Engineer: A tryptophan stands out on a helix of our target, a bacterial acylphosphatase, with arginines just beyond it. The binder is an antibody Fv, with its heavy chain (HC) and light chain (LC) each numbered sequentially.

The target is: MALGTRNYNVSGQVQGVGYRWFVMRRAHALGIVGWVRNRRDGTVEVWAEGEETVLDELEKELREGPPGASVRELHGGSVNSSGTHTDFIVRY

The starting design is: VH: EVQLVQSGAEVKKPGSSVKVSCKASGYTFTSYFMHWVRQAPGQGLEWIGEILPKLGMANYNQKFKDRATLTVDKSTSTAYMELSSLRSEDTAVYYCARNPRLRPDEGGLAIWGQGTLVTVSS VL: DIQMTQSPSSVSASVGDRVTITCKASQGVRNYLAWYQQKPGKSPKLLIYAANTLASGVPSRFSDSGSGTDFTLTISSLQPEDFATYFCQQSYSTPFTFGGGTKVEIK

Computed backbone of the complex, before any changes:
Amino acid sequence: MALGTRNYNVSGQVQGVGYRWFVMRRAHALGIVGWVRNRRDGTVEVWAEGEETVLDELEKELREGPPGASVRELHGGSVNSSGTHTDFIVRY
Amino acid sequence: EVQLVQSGAEVKKPGSSVKVSCKASGYTFTSYFMHWVRQAPGQGLEWIGEILPKLGMANYNQKFKDRATLTVDKSTSTAYMELSSLRSEDTAVYYCARNPRLRPDEGGLAIWGQGTLVTVSS
Amino acid sequence: DIQMTQSPSSVSASVGDRVTITCKASQGVRNYLAWYQQKPGKSPKLLIYAANTLASGVPSRFSDSGSGTDFTLTISSLQPEDFATYFCQQSYSTPFTFGGGTKVEIK
Repeated sequence: MALGTRNYNVSGQVQGVGYRWFVMRRAHALGIVGWVRNRRDGTVEVWAEGEETVLDELEKELREGPPGASVRELHGGSVNSSGTHTDFIVRY
Repeated sequence: EVQLVQSGAEVKKPGSSVKVSCKASGYTFTSYFMHWVRQAPGQGLEWIGEILPKLGMANYNQKFKDRATLTVDKSTSTAYMELSSLRSEDTAVYYCARNPRLRPDEGGLAIWGQGTLVTVSS
Repeated sequence: DIQMTQSPSSVSASVGDRVTITCKASQGVRNYLAWYQQKPGKSPKLLIYAANTLASGVPSRFSDSGSGTDFTLTISSLQPEDFATYFCQQSYSTPFTFGGGTKVEIK
């Protein structure tokens, strides 16, 4: 089991379209911990900790988004973290 | 055994509110989304919303957003659905239901309560 | 909202018949599709989820084919306990939505 940490910034039509709830649902289904938040620049930031193959699956979900969203770009990837998250939450 | 046991049938007047309870047992209540779905007589199923008990965060069908409130009491493993400003078209059986938590888990609603009939009449 | 359209609305069939029910989504839902069986006065029972995964305890005569927008539930040899109403449901995007139902009844 290879554990990793990812930090993503998602641009496009991603706020006000149910994107954060979509991410939360997928993270819980995959057993991923971390958080998701809206940023003031109109992007959505995701911090995700879990098994590397599961994180790859989350990344695919983030690029697609829910039907109401239009994802333009997904920036970021693996980061070093000593995070101690125990759940997946919406952060501000 | 995993069970969802709902409160009993209710008869309400238009304009009032109803609060239906759903007591969960046999699993870790905080780990699974709880959903609420209703079925009007002779009609199909309509999703009201979902709540993640661990965080108390809920997501609603826009149709119900102004009238429905989903809550939980983690200490009693009980979920609640309150629907306000009741109308005759709110007459339905209301169900709570739980997703399976599988990896990958985008499953349907595996565990259902027995249903609570809410009748709205003048 | 993603609309789920089922057809037919009802089917008259005999024990042993092969029954097929279709479900069409107004937008792609990938494999986030479930099927339920419901008998009068009872809660829905999950039959299939993730488009092709049989729920625990469900007989192998139930199957699903399709992906994206077009899905088909098949009962390969109808049994007496299978006379019921069947619903599809997408869980790809909120609000989650159900098909209108297909009543399978005795011919």

Analyst: All structures here are computer models, and every effect on binding is predicted from them, not measured. Each variant is compared with the parent, the best design so far.

Engineer: HC Asn99 in CDR-H3 only grazes target Arg25. What does p.Asn99Glu do?

Analyst: Predicted affinity rises, and the change is kept. Glu99 forms a salt bridge with Arg25, so its added reach and negative charge probably explain the gain.

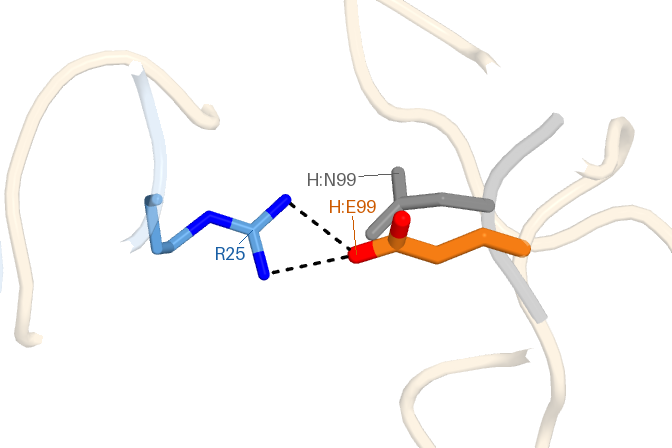
HC p.Asn99Glu beside target Arg25, with the old side chain gray, the new one orange and target residues blue. The close-ups each come from a single predicted structure, whose polar contacts are dashed; a bond that most other predictions lack is treated as absent in the text.

Engineer: LC Ser93 in CDR-L3 rests against target Pro67. What about p.Ser93Thr?

Analyst: It is predicted to be harmless but no better, so the parent stays. Threonine meets the same proline, and its extra methyl apparently adds little.

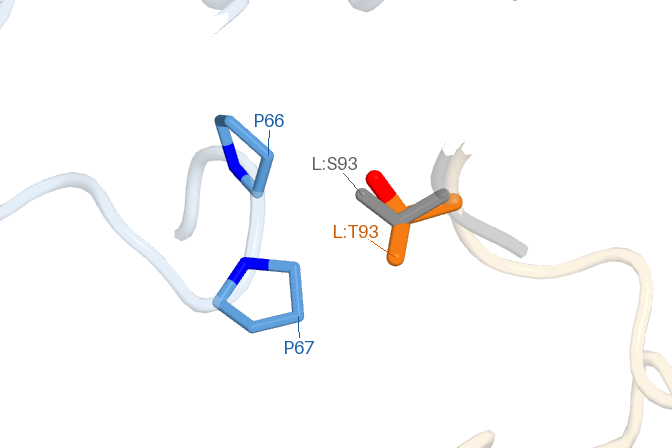
LC p.Ser93Thr with target Pro66 and Pro67.

Engineer: And HC p.Arg101Thr, where the CDR-H3 arginine has no lasting target contact?

Analyst: Predicted affinity is essentially level, and arginine remains. Threonine finds no partner either.

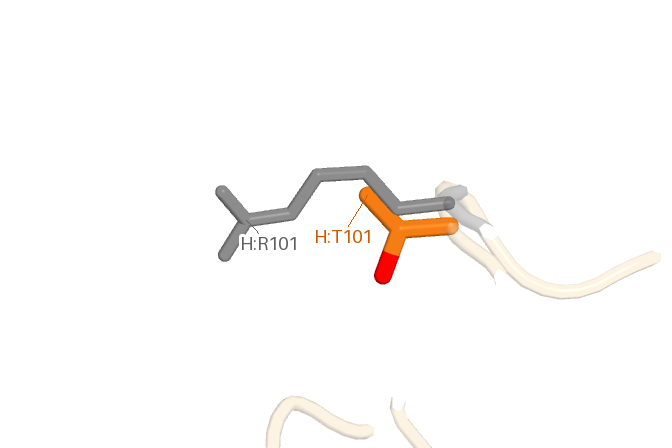
HC p.Arg101Thr, with the old binder overlaid on the new pose and no target residue near enough to draw.

Engineer: LC Thr94 in CDR-L3 brushes target Trp21. How does p.Thr94Ala fare?

Analyst: It is predicted to be tolerated, without a gain, so it is not adopted. Alanine loses that faint contact, which suggests it contributes little.

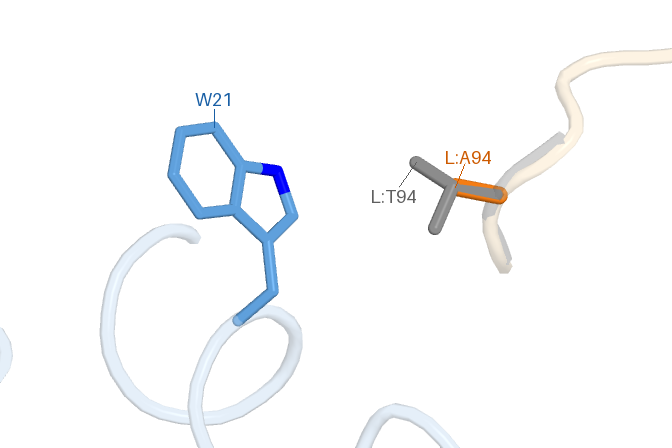
LC p.Thr94Ala near target Trp21.

Engineer: HC Glu50 in CDR-H2 lies against target Trp21 and Arg25, hydrogen bonding to the first and forming a salt bridge with the second. What follows from p.Glu50Tyr?

Analyst: Predicted affinity falls, so glutamate stays. The variant cannot be placed reliably on the target, leaving its contacts unknown. Plausibly, a bulky neutral ring cannot replace a carboxylate that serves both residues.

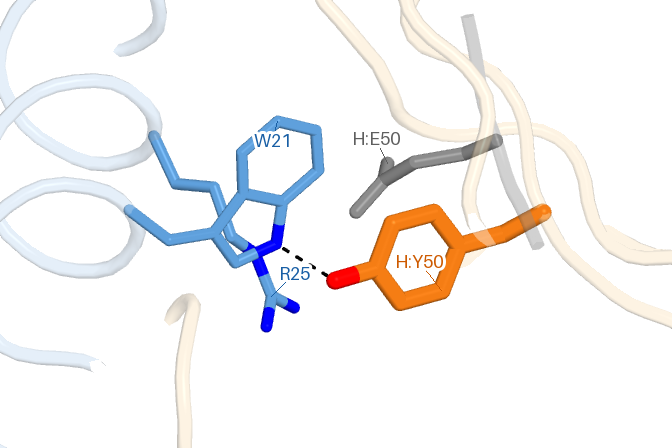
HC p.Glu50Tyr with target Trp21 and Arg25.

Engineer: Suppose it comes in a combination, HC p.Glu50Tyr + HC p.Asp105Leu + LC p.Tyr32Ser? Asp105 in CDR-H3 skims target Ala29, and Tyr32 in CDR-L1 leans on target Arg26.

Analyst: That is predicted to be severely damaging, and the parent stands. No dependable binding arrangement emerges. The drop exceeds that for p.Glu50Tyr alone, but this variant cannot separate the other two changes.

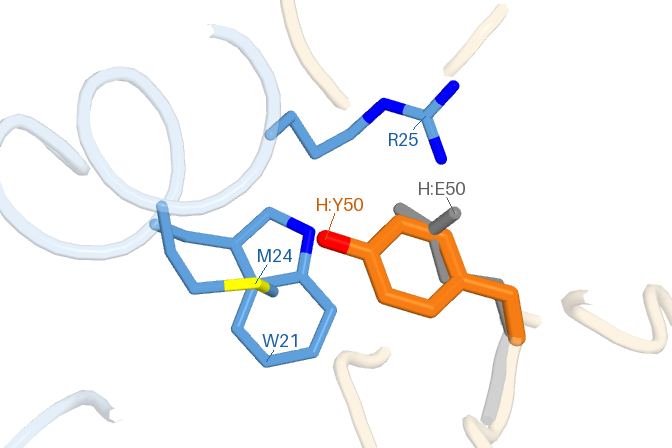
HC p.Glu50Tyr in the combined variant, overlaid on the earlier design's pose, with target Trp21, Met24 and Arg25.

Engineer: LC Gln27 in CDR-L1 just reaches target Pro67. What happens with p.Gln27Tyr?

Analyst: Predicted affinity increases greatly, making this the new parent. Tyr27 settles against Pro67, and the favorable pairing of aromatic and proline rings is a likely reason. Elsewhere, HC Arg103 and LC Tyr92 gain hydrogen bonds to the target backbone at Leu30 and Gly65, respectively, while HC Leu52 leaves target His28 and HC Leu55 leaves target Asp87. The benefit may therefore not be purely local.

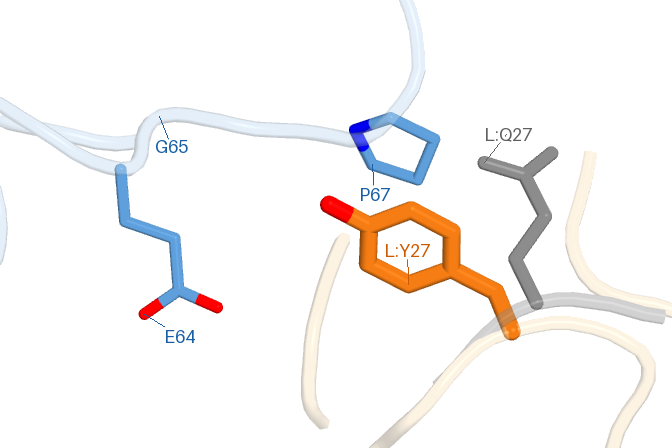
LC p.Gln27Tyr with target Glu64, Gly65 and Pro67.

Engineer: In this parent, HC Asp105 has no consistent target partner. What does p.Asp105Leu do by itself?

Analyst: It is predicted to boost binding and is carried forward. Leucine lies along target Arg25 and Arg26, perhaps using the hydrocarbon stems of their side chains. Other contacts shift too: HC Leu55 moves from target Ile89 to Asp87, HC Arg103 loses its new hydrogen bond, and LC Tyr32 loses one to target Arg26.

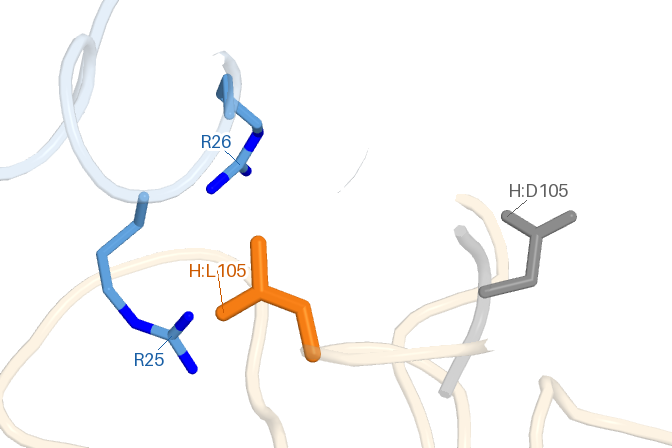
HC p.Asp105Leu with target Arg25 and Arg26, the old binder overlaid on the new pose.

Engineer: Consider HC p.Asn59Asp + HC p.Leu102Ala + LC p.Phe96Trp. Asn59 in CDR-H2 contacts target Trp21, while Leu102 in CDR-H3 and Phe96 in CDR-L3 currently make no stable target contact.

Analyst: Together they are predicted to be advantageous, and all three are kept. Asp59 still meets Trp21, Ala102 grazes target His28, and Trp96 grazes target Arg25. HC Arg103 gains contact with target His28 and Gly31, while HC Pro104 and LC Ser93 lose contacts. None of this clearly explains the gain, and no single change can take the credit.

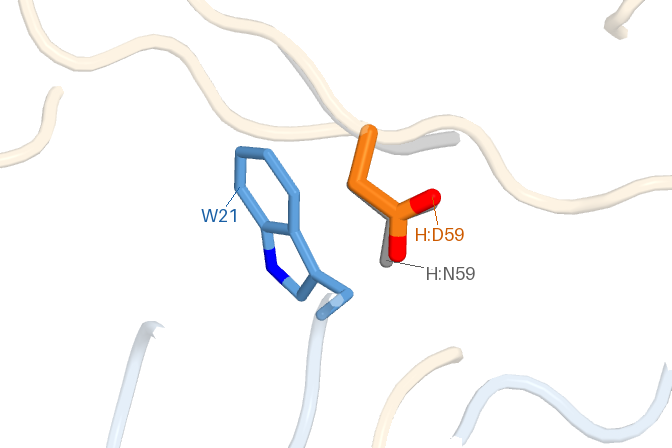
HC p.Asn59Asp beside target Trp21.

Engineer: LC Thr94 still lightly touches target Trp21. What about p.Thr94Trp?

Analyst: Predicted affinity falls sharply, so threonine stays. The new ring reaches target Trp21, Phe22 and Arg25, but LC Tyr92 loses its packing with target Phe22 and Glu64, and HC Arg103 leaves target His28. Since alanine is tolerated here, the likely trouble is bulk that displaces useful neighbors.

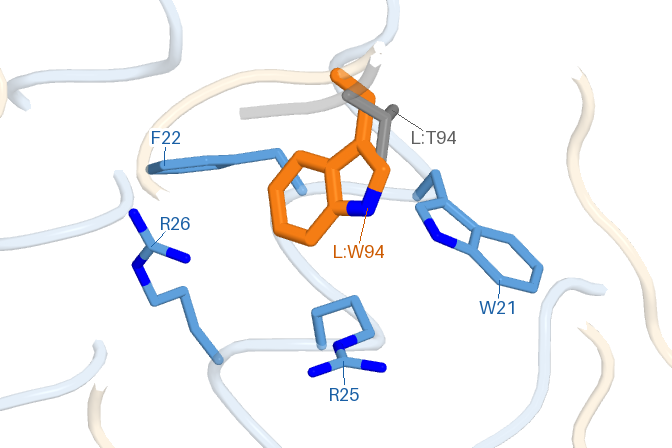
LC p.Thr94Trp among target Trp21, Phe22, Arg25 and Arg26.

Engineer: How about HC p.Leu52His + HC p.Ala102Met + LC p.Tyr27Val? Leu52 in CDR-H2 and Ala102 both skim target His28, and Tyr27 sits against target Pro67.

Analyst: The set is predicted to be very harmful and is dropped. Its modelled placement is too uncertain to give contacts. Losing the tyrosine ring is a reasonable suspect, though either HC change could contribute.

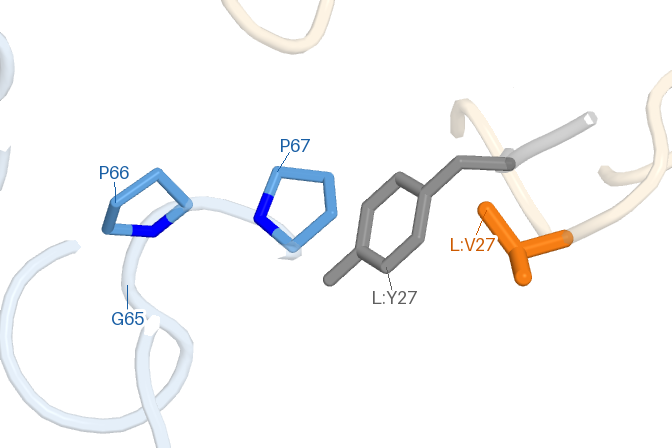
LC p.Tyr27Val with target Gly65, Pro66 and Pro67.

Engineer: LC Arg30 in CDR-L1 forms salt bridges with target Glu61 and Glu64, close to the like charge of target Arg26. What does p.Arg30Lys do?

Analyst: Predicted affinity hardly moves, and the parent is retained. Lysine keeps both bridges, suggesting that positive charge matters more than which side chain supplies it.

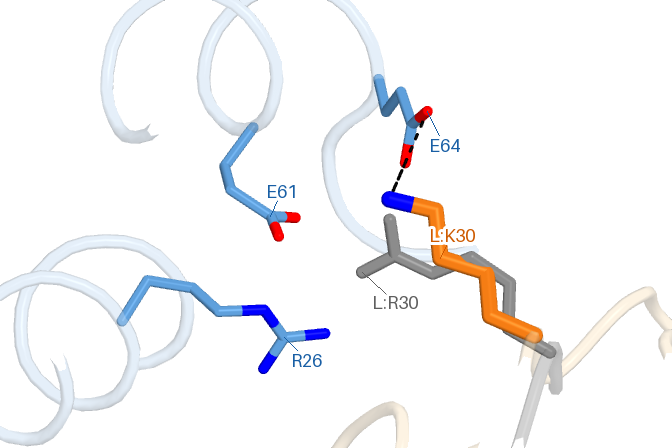
LC p.Arg30Lys with target Arg26, Glu61 and Glu64.

Engineer: HC Met57 in CDR-H2 nestles among target Trp21, Met24 and Ile89. And with p.Met57Tyr?

Analyst: The change is predicted to diminish binding, so methionine remains. Tyrosine keeps Trp21 and Ile89 and adds target Val90, including a hydrogen bond to its backbone. However, it loses Met24, and HC Arg103 leaves target His28. Flexible methionine may fit this hydrophobic patch better than a rigid ring.

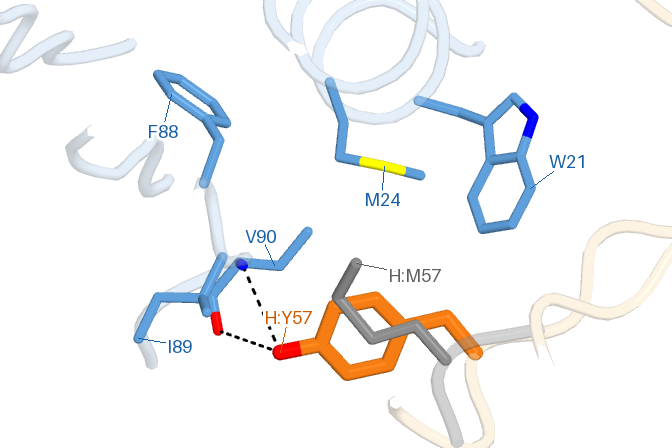
HC p.Met57Tyr with target Trp21, Met24, Phe88, Ile89 and Val90.

Engineer: Next door, HC Ala58 makes marginal contact with target Trp21. What comes of p.Ala58Thr?

Analyst: It is predicted to be neutral and is left out. Threonine is just as peripheral to Trp21, and some packing lost by HC Glu50 and Arg103 has no evident cost.

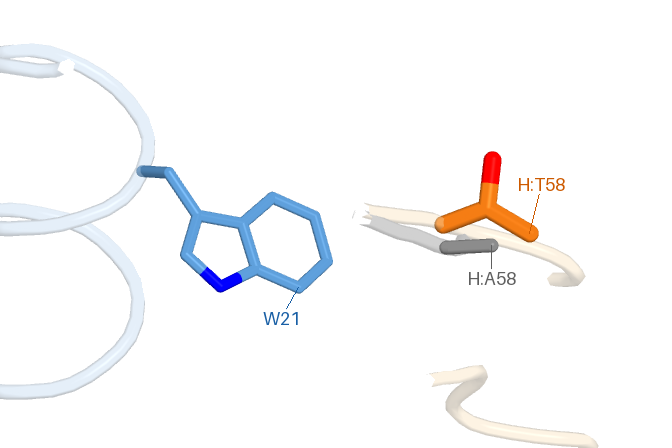
HC p.Ala58Thr near target Trp21.

Engineer: What about HC p.Phe33Met + HC p.Arg103His + HC p.Leu105Arg? Phe33 in CDR-H1 covers target Trp21, Met24, Arg25 and His28. In CDR-H3, Arg103 meets target His28, Ala29 and Gly31, while Leu105 now only brushes Ala29.

Analyst: Predicted affinity decreases steeply, and the parent holds. There is no trustworthy arrangement to inspect. Removing a central aromatic ring could hurt, as could shortening residue 103 or adding positive charge near the target's arginines, but these effects cannot be separated.

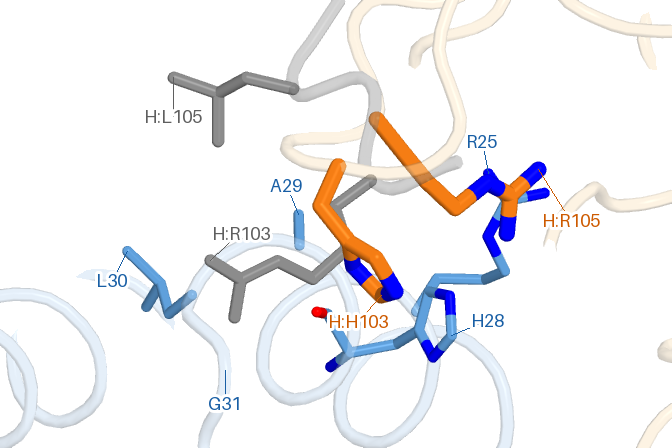
HC p.Arg103His + HC p.Leu105Arg, overlaid on the earlier design's pose, with target Arg25, His28, Ala29, Leu30 and Gly31.

Engineer: Which design comes out best overall?

Analyst: The one carrying HC p.Asn59Asp + HC p.Asn99Glu + HC p.Leu102Ala + HC p.Asp105Leu + LC p.Gln27Tyr + LC p.Phe96Trp. Its predicted binding is far better than the starting design's, and its interface is modelled with confidence.

Its sequence is: VH: EVQLVQSGAEVKKPGSSVKVSCKASGYTFTSYFMHWVRQAPGQGLEWIGEILPKLGMADYNQKFKDRATLTVDKSTSTAYMELSSLRSEDTAVYYCAREPRARPLEGGLAIWGQGTLVTVSS VL: DIQMTQSPSSVSASVGDRVTITCKASYGVRNYLAWYQQKPGKSPKLLIYAANTLASGVPSRFSDSGSGTDFTLTISSLQPEDFATYFCQQSYSTPWTFGGGTKVEIK

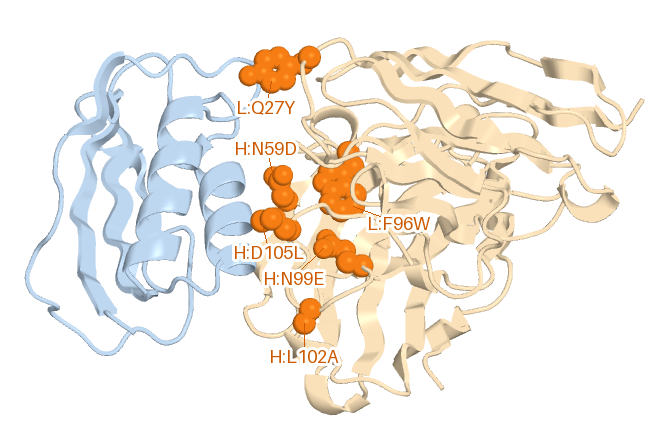
The whole final complex, with the target pale blue, the binder pale orange and side chains that differ from the start as orange spheres.

Engineer: So what does this target want from a binder?

Analyst: The predictions favor acids at HC 50 and 99 facing target Arg25, with HC Phe33 and flexible HC Met57 covering target Trp21 and Met24. At HC 105, they prefer leucine to aspartate. They also favor aromatic rings around target Pro67, supplied by LC Tyr27 alongside LC Tyr92, and accept either arginine or lysine at LC 30 opposite target Glu61 and Glu64.

They argue against tyrosine at HC 50 or 57 and tryptophan at LC 94. A larger side chain can add contacts yet lower predicted affinity, probably by disturbing those already in place.